# An antibody Fv against a DUF551 domain-containing protein

Target, a DUF551 domain-containing protein: MSGWIKVSGTEDVPIGEWLVIMANGKKGFCEVNKTRNGTIAVINGHFYFDLAPVIAYHALPTYEEEINNG

Starting Fv (chains H: and L:, each numbered sequentially; target residues carry no prefix): VH: QVQLVQSGAEVKKPGSSVKVSCRASGGSLDDYLISWVRQAPGQGLEWMGGIIPGVDYIHYAQKFQGRVTITADASTSTAYMELSSLRSEDTAVYYCARYESDFDPKTLEPEEEKDYWGQGTLVTVSS VL: AIRMTQSPSSVSASVGDRVTITCRASQSIDDDLAWYQQKPGKAPKLLIYSASSLQSGVPSRFSGSGSGTDFTLTISSLQPEDFATYYCQQDYSNPLTFGPGTKVDIK

A model of the two together, with the target as the first chain:
Amino acid sequence: MSGWIKVSGTEDVPIGEWLVIMANGKKGFCEVNKTRNGTIAVINGHFYFDLAPVIAYHALPTYEEEINNG
Amino acid sequence: QVQLVQSGAEVKKPGSSVKVSCRASGGSLDDYLISWVRQAPGQGLEWMGGIIPGVDYIHYAQKFQGRVTITADASTSTAYMELSSLRSEDTAVYYCARYESDFDPKTLEPEEEKDYWGQGTLVTVSS
Amino acid sequence: AIRMTQSPSSVSASVGDRVTITCRASQSIDDDLAWYQQKPGKAPKLLIYSASSLQSGVPSRFSGSGSGTDFTLTISSLQPEDFATYYCQQDYSNPLTFGPGTKVDIK
Repeated sequence: MSGWIKVSGTEDVPIGEWLVIMANGKKGFCEVNKTRNGTIAVINGHFYFDLAPVIAYHALPTYEEEINNG
Repeated sequence: QVQLVQSGAEVKKPGSSVKVSCRASGGSLDDYLISWVRQAPGQGLEWMGGIIPGVDYIHYAQKFQGRVTITADASTSTAYMELSSLRSEDTAVYYCARYESDFDPKTLEPEEEKDYWGQGTLVTVSS
Repeated sequence: AIRMTQSPSSVSASVGDRVTITCRASQSIDDDLAWYQQKPGKAPKLLIYSASSLQSGVPSRFSGSGSGTDFTLTISSLQPEDFATYYCQQDYSNPLTFGPGTKVDIK
């Protein structure tokens, strides 16, 4: 299974570190934090406040997952 | 390596529809933006829409909204673009392209971006 | 949709010349700009992504610069095989959009 969790936007991504797919097809490492004023995401070094166009997130892969998916 | 192979040229009458296929070999379509781009004779490139099959995401350019349908079949690694209500100005070469923007899961750094293009499909609309 | 423009629409230059092509976006697209080369009868080929990152296998005479709304593709020393049409494309947001193209002819 792909393991991607579909979302309607960055607000639906849990706090933490994730793989994400954006609507333009770009993938990235995403750090998500939530504040009383909104969701903050940093994706591939770009800062977003509630407006990032994330369409799915995925757990970060591990070394063992890379070997087995070979 | 990934290769995209499109269906052959078509000649169509005004008012009809065309469905162009784009089959991937050597790779998957599921986690990638698959775009459809057309080019009328002597003209520039025009993005029509795209699909990310594995996450059920589709976006159409407003100009084509209502006339274009983009789909994909994961079991055959094939994307499709269907354009309806054809007019003479729809005469063009239609390309599919797979955009690849991955990152290294060990370093969490972006990898080189790549794209792969089909060979193009000429669609001629004439009375 | 983000409108892209290019200048010049065409240029005729000699082998060895420096050629500069500009691209302008109707709003900031950060560095989310690609440059494509297209030769007659062929699909476009990616040269530069993220405004300035050179694709593997592309000669070092090609370079890109800019961010925000104004971007430049430079060919430092034009070669006969560089006869083509060059397109910029933003990949900042959907719908993705291309510039109208710049045709480069070799004298």

All structures and binding changes here are computed predictions, and none is confirmed by experiment.

## Variant 1

What do H:Y99D and H:D102Q, both in CDR-H3, do to the starting design?

Result: Predicted affinity falls, and the starting design remains the running best. H:Y99 originally rests against G25 and K26, while H:D102 forms a salt bridge with K27. The variant cannot be placed reliably on the target. Losing either the ring or that charge pair could be responsible.

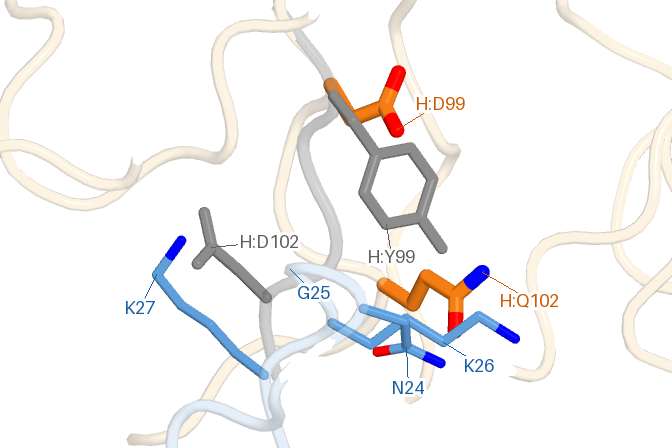
H:Y99D and H:D102Q near G25, K26 and K27, with old side chains gray, new ones orange and target residues blue. Dashes in these pictures mark polar contacts in a single prediction; only those that persist from model to model count as bonds in the text.

## Variant 2

How does L:D31S in CDR-L1 fare?

Result: It is predicted to be neutral and is not kept. The aspartate only grazes H46, and serine makes no lasting contact. The hydrogen bond from H:D31 to W4 also disappears, apparently at little cost.

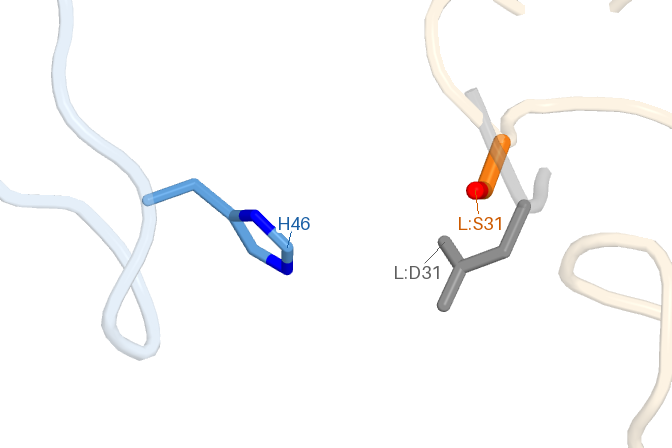
L:D31S beside H46.

## Variant 3

What follows from pairing H:D31Q in CDR-H1 with L:D91Y in CDR-L3?

Result: The predicted loss is large, so both are dropped. Before mutation, H:D31 packs and hydrogen-bonds with W4 and makes a backbone hydrogen bond to K27. L:D91 makes one to N24 and a salt bridge with K26. No trustworthy binding pose emerges afterward. Tyrosine cannot supply that salt bridge, though either mutation may contribute.

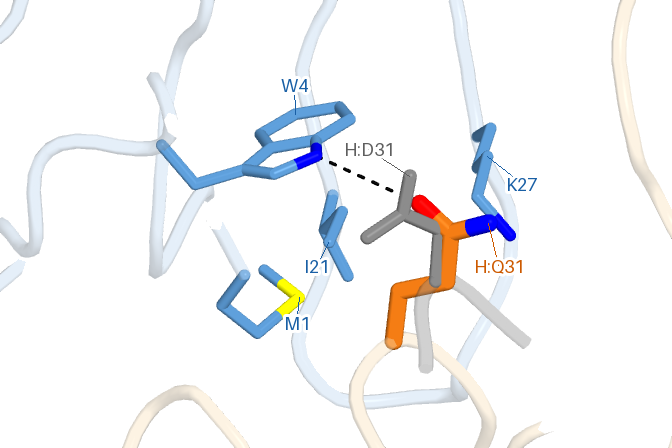
H:D31Q with M1, W4, I21 and K27.

## Variant 4

Does the interface accept H:V55S in CDR-H2 together with L:N94F in CDR-L3?

Result: This is a much poorer predicted binder and is discarded. H:V55 normally nestles among W4, K6, I55 and A56, and L:N94 hydrogen-bonds to the A23 backbone. The new pose is uncertain, but each swap looks mismatched: serine offers less nonpolar surface, and a phenyl ring cannot donate that hydrogen bond.

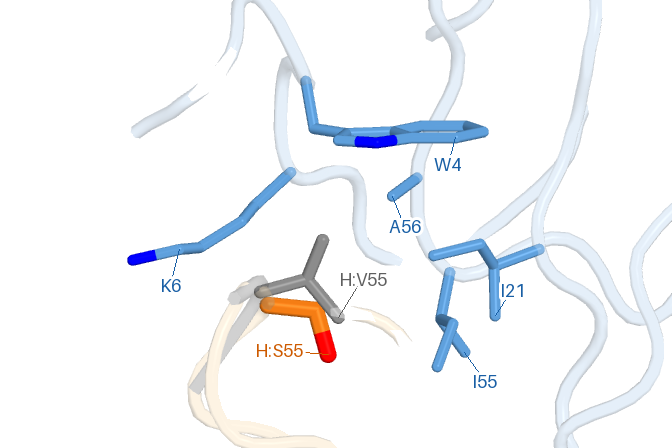
H:V55S among W4, K6, I21, I55 and A56.

## Variant 5

What is the effect of H:S101E in CDR-H3?

Result: It is predicted to be deleterious, and serine stays. Both residues pack against K26 and pair backbone to backbone with K27, but glutamate forms no salt bridge with either lysine. H:Y99 loses G25 while H:F103 gains N44, suggesting that the longer side chain disturbs the loop.

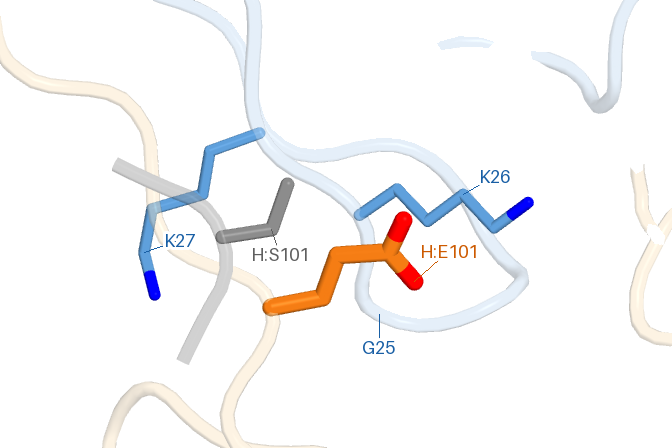
H:S101E alongside G25, K26 and K27.

## Variant 6

How does H:F103V, also in CDR-H3, compare?

Result: Predicted affinity rises, making this the running best. Phenylalanine contacts L19, G28 and F29; valine keeps L19 and G28 but trades F29 for K27. H:D31 also gains packing and a salt bridge with K27. The compact, branched side chain may let the loops settle more snugly against this strand.

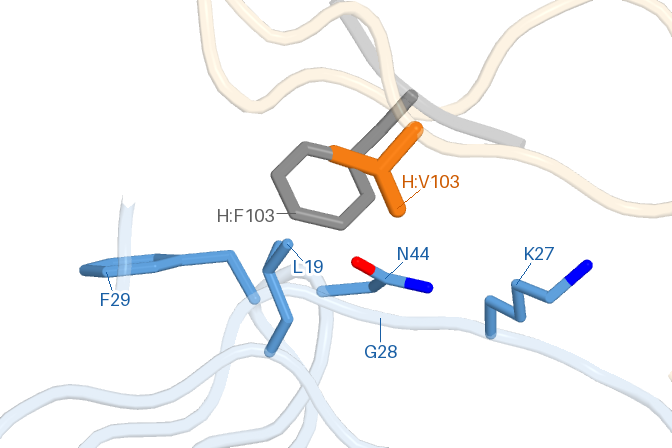
H:F103V with L19, K27, G28, F29 and N44.

## Variant 7

With H:V103 in place, what does H:P105E in CDR-H3 do?

Result: Predicted affinity holds level, so the running best stands. Glutamate leans on P61 just as proline does, which suggests that this contact does not require the proline ring.

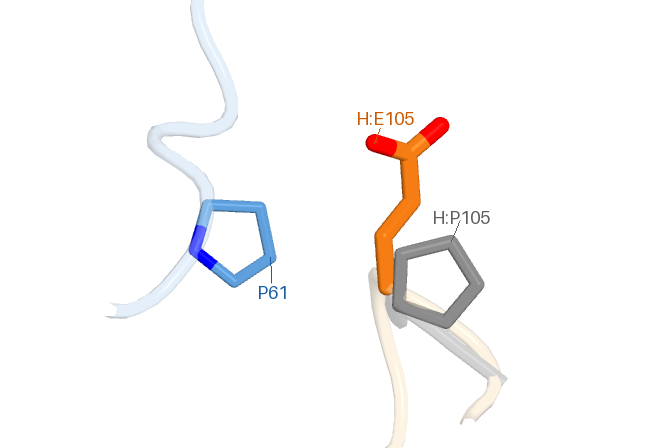
H:P105E next to P61.

## Variant 8

What about H:P105Y combined with H:L33I in CDR-H1?

Result: The pair brings a predicted loss and is set aside. Tyrosine keeps P61 and reaches L19, while isoleucine packs against G25, which leucine only brushes along with N24. However, H:V55 loses K6 and I55, and H:Y99 loses G25. The local gains may come at the expense of the wider fit.

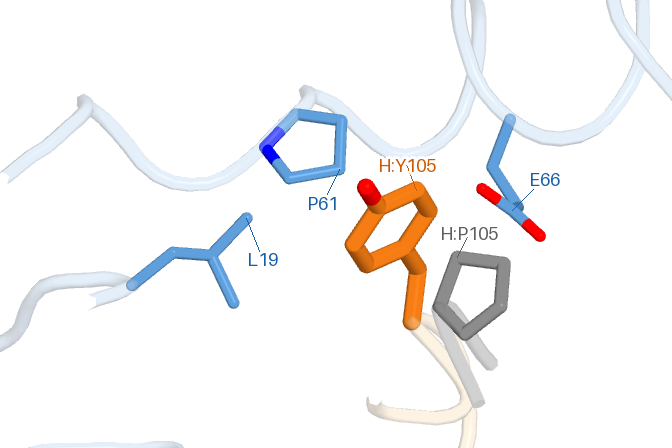
H:P105Y near L19, P61 and E66.

## Variant 9

How do H:I52F in CDR-H2 and L:Y92K in CDR-L3 perform together?

Result: They give a better predicted binder, the new running best. Isoleucine only skims the patch around I21, whereas phenylalanine packs against I21 and G25, plausibly filling spare room. Lysine preserves the tyrosine's backbone hydrogen bond to N24.

Elsewhere, H:D31 gains M1 but gives up its K27 packing and salt bridge, and H:V55 loses W4. L:D31 gains a hydrogen bond to H46, and H:S101 one to the K27 backbone. Neither mutation can be credited alone.

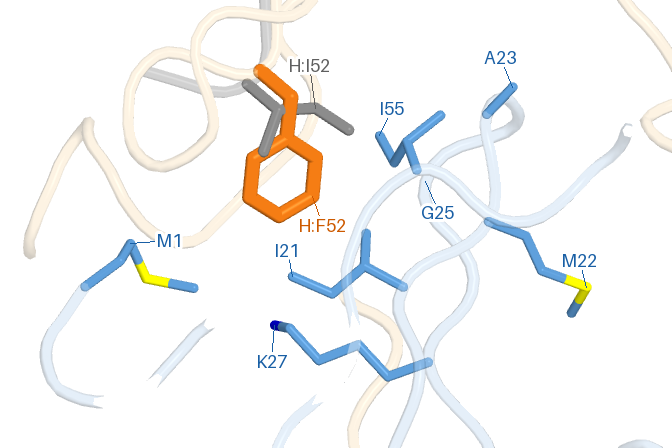
H:I52F with surrounding residues including I21, A23, G25 and I55.

## Variant 10

On this background, what happens with H:S101E plus H:D30M in CDR-H1?

Result: Predicted affinity falls sharply, and neither is retained. Methionine, like aspartate, hardly reaches M1. Glutamate still packs against K26, but serine's hydrogen bond to the K27 backbone gives way to a purely backbone pairing. This agrees with variant 5 in favoring serine, although the contacts do not explain the size of the drop.

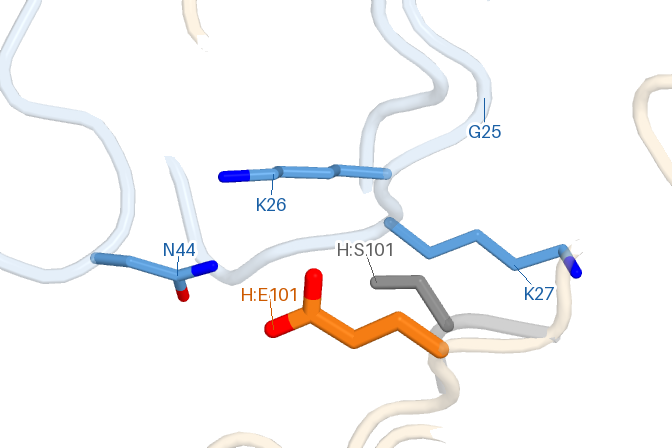
H:S101E with G25, K26, K27 and N44.

## Variant 11

What comes of L:D30S and L:D32Q, both in CDR-L1?

Result: The pair is predicted to be beneficial and joins the running best. L:D30 has no stable contact, but serine packs against D50 and hydrogen-bonds to its backbone. Glutamine replaces the L:D32 salt bridge to K26 with a hydrogen bond and also reaches L51. Removing negative charge may ease the approach to the acidic D50.

H:E113 now touches K26, H:V55 regains W4, and L:D31 packs against H46. In exchange, H:Y99 loses G25, L:D91 its K26 packing, and L:K92 its bond to N24.

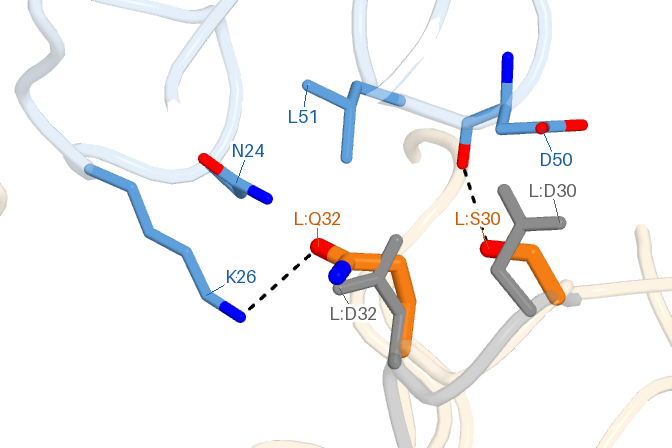
L:D30S and L:D32Q with N24, K26, D50 and L51.

## Variant 12

How does the design respond to H:F52D in CDR-H2 with H:L108F in CDR-H3?

Result: It becomes a poorer predicted binder, so both are rejected. H:F52 covers M1, I21 and G25, whereas aspartate scarcely meets I21. H:F108 adds P61 to leucine's contacts with F29 and L60, and H:D31 trades M1 for a hydrogen bond to W4. Replacing a ring with a charge on a nonpolar patch is the likelier cause, though it is not tested alone.

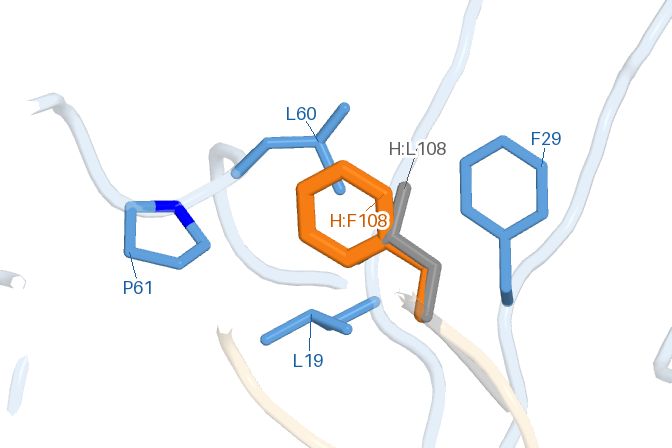
H:L108F with L19, F29, L60 and P61.

## Variant 13

What does H:D102E in CDR-H3 change?

Result: Predicted affinity is about the same, and aspartate stays. Both acids form the salt bridge with K27, whose flexible side chain can probably accommodate the extra length.

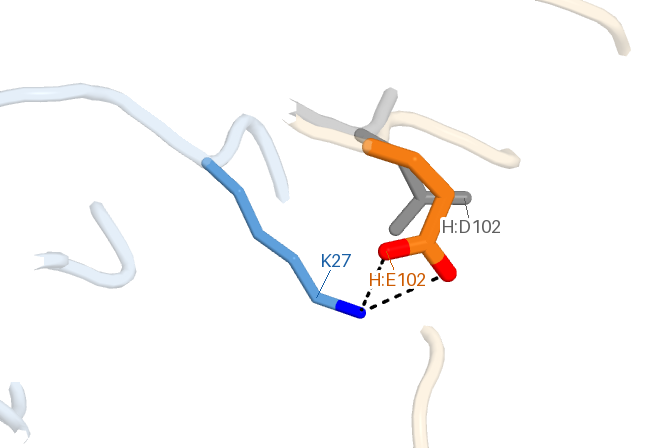
H:D102E beside K27.

## Variant 14

What is the outcome of H:Y32V in CDR-H1 with L:D91F in CDR-L3?

Result: A large predicted loss rules out the pair. Valine gives up the tyrosine's faint contact with K27. Phenylalanine keeps the backbone bond to N24 and packs against K26, but cannot form aspartate's salt bridge, a plausible cause. The H:D56 salt bridge with K6, H:L108 packing on L60 and the L:S30 bond to D50 also vanish.

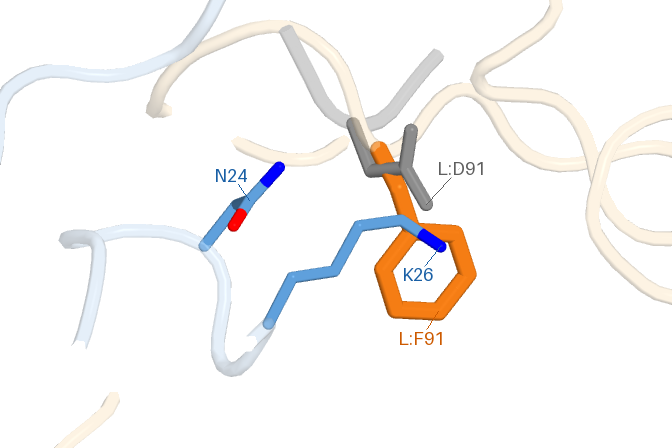
L:D91F near N24 and K26.

## Variant 15

Does H:E111L in CDR-H3 matter?

Result: The mutation is predicted to be neutral and is not carried forward. Neither side chain holds a contact with the target, so the added hydrophobic surface seems to have nothing to meet.

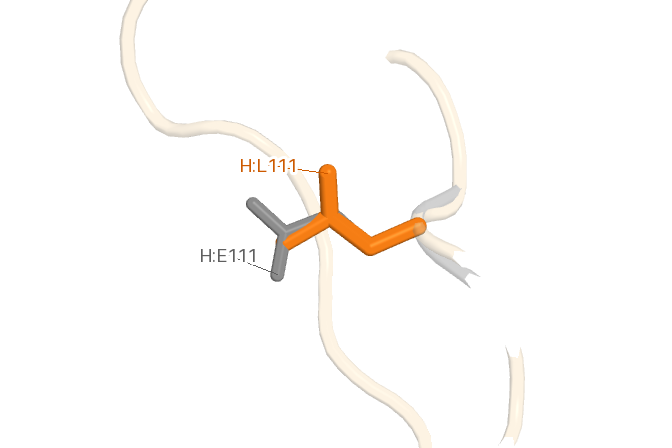
H:E111L, with no target residue near enough to be drawn.

## Variant 16

What does L:D91H in CDR-L3 do by itself?

Result: It is predicted to be strongly deleterious, leaving the running best unchanged. Histidine keeps the backbone bond to N24 and packs against it, but the K26 salt bridge is gone. L:D31 loses its H46 packing and L:K92 its backbone pairing with A52, while H:Y99 regains G25. Together with variants 3 and 14, this suggests a need for a small acid here, although every replacement is also a bulky ring, so charge and size are not separated.

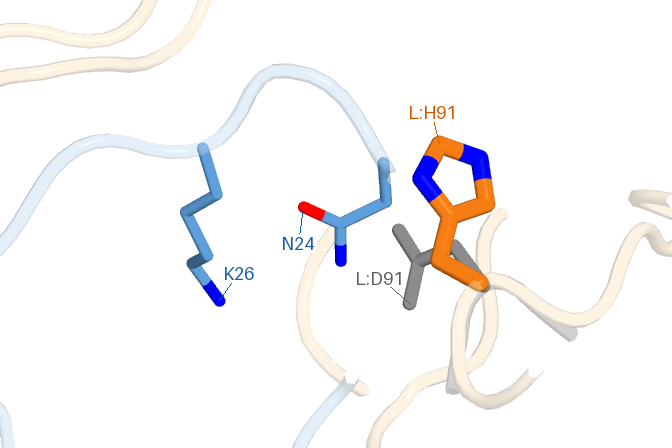
L:D91H with N24 and K26.

## Variant 17

How does H:G54A in CDR-H2 fare?

Result: There is no clear predicted change, and glycine stays. A glancing contact with M1 becomes one with S2, and H:D31 loses its M1 packing. The added methyl group appears to be tolerated at this edge.

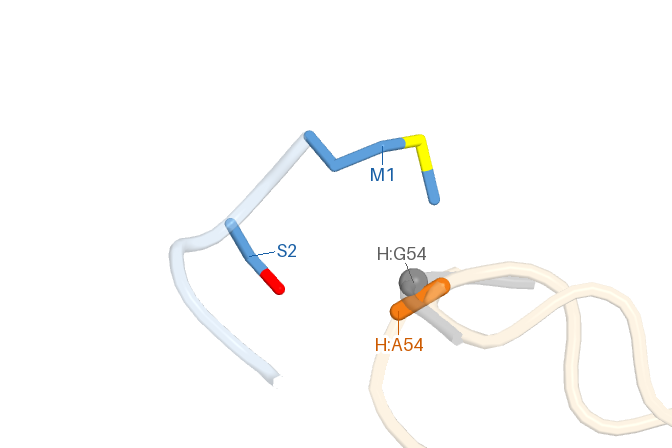
H:G54A near M1 and S2.

## What the target wants

The overall best is variant 11, carrying H:I52F, H:F103V, L:D30S, L:D32Q and L:Y92K. It is a far better predicted binder than the starting design, with a confidently modelled interface.

Final Fv: VH: QVQLVQSGAEVKKPGSSVKVSCRASGGSLDDYLISWVRQAPGQGLEWMGGIFPGVDYIHYAQKFQGRVTITADASTSTAYMELSSLRSEDTAVYYCARYESDVDPKTLEPEEEKDYWGQGTLVTVSS VL: AIRMTQSPSSVSASVGDRVTITCRASQSISDQLAWYQQKPGKAPKLLIYSASSLQSGVPSRFSGSGSGTDFTLTISSLQPEDFATYYCQQDKSNPLTFGPGTKVDIK

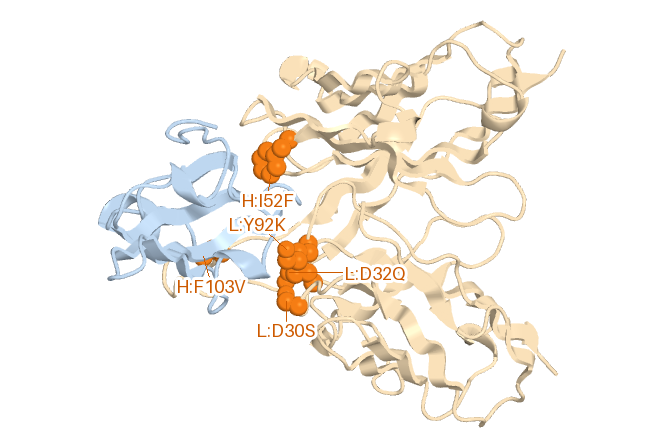
The final complex, with the target pale blue, the binder pale orange and side chains that differ from the start as orange spheres.

The predictions favor acids facing the target's strand lysines. L:D91, paired with K26, has the strongest support, and H:E113 joins it in the final model. Either aspartate or glutamate at H:102 serves K27. Between these lysines and the heavy chain, the small H:S101 is preferred to glutamate.

Nonpolar contacts call for matched sizes: compact valine at H:103 against L19 and G28 and, on evidence from paired mutations, phenylalanine at H:52 over I21 and valine at H:55 by W4 and I55. Near D50 and L51, the favored combination is neutral, polar L:S30 and L:Q32, with L:K92 packing alongside.

The predictions argue against rings at L:91, glutamate at H:101 and, less certainly, polar replacements at H:52 or H:55 or losing the L:N94 bond to A23. The single mutations tried at H:54, H:105, H:111 and L:31 are tolerated but offer no predicted gain.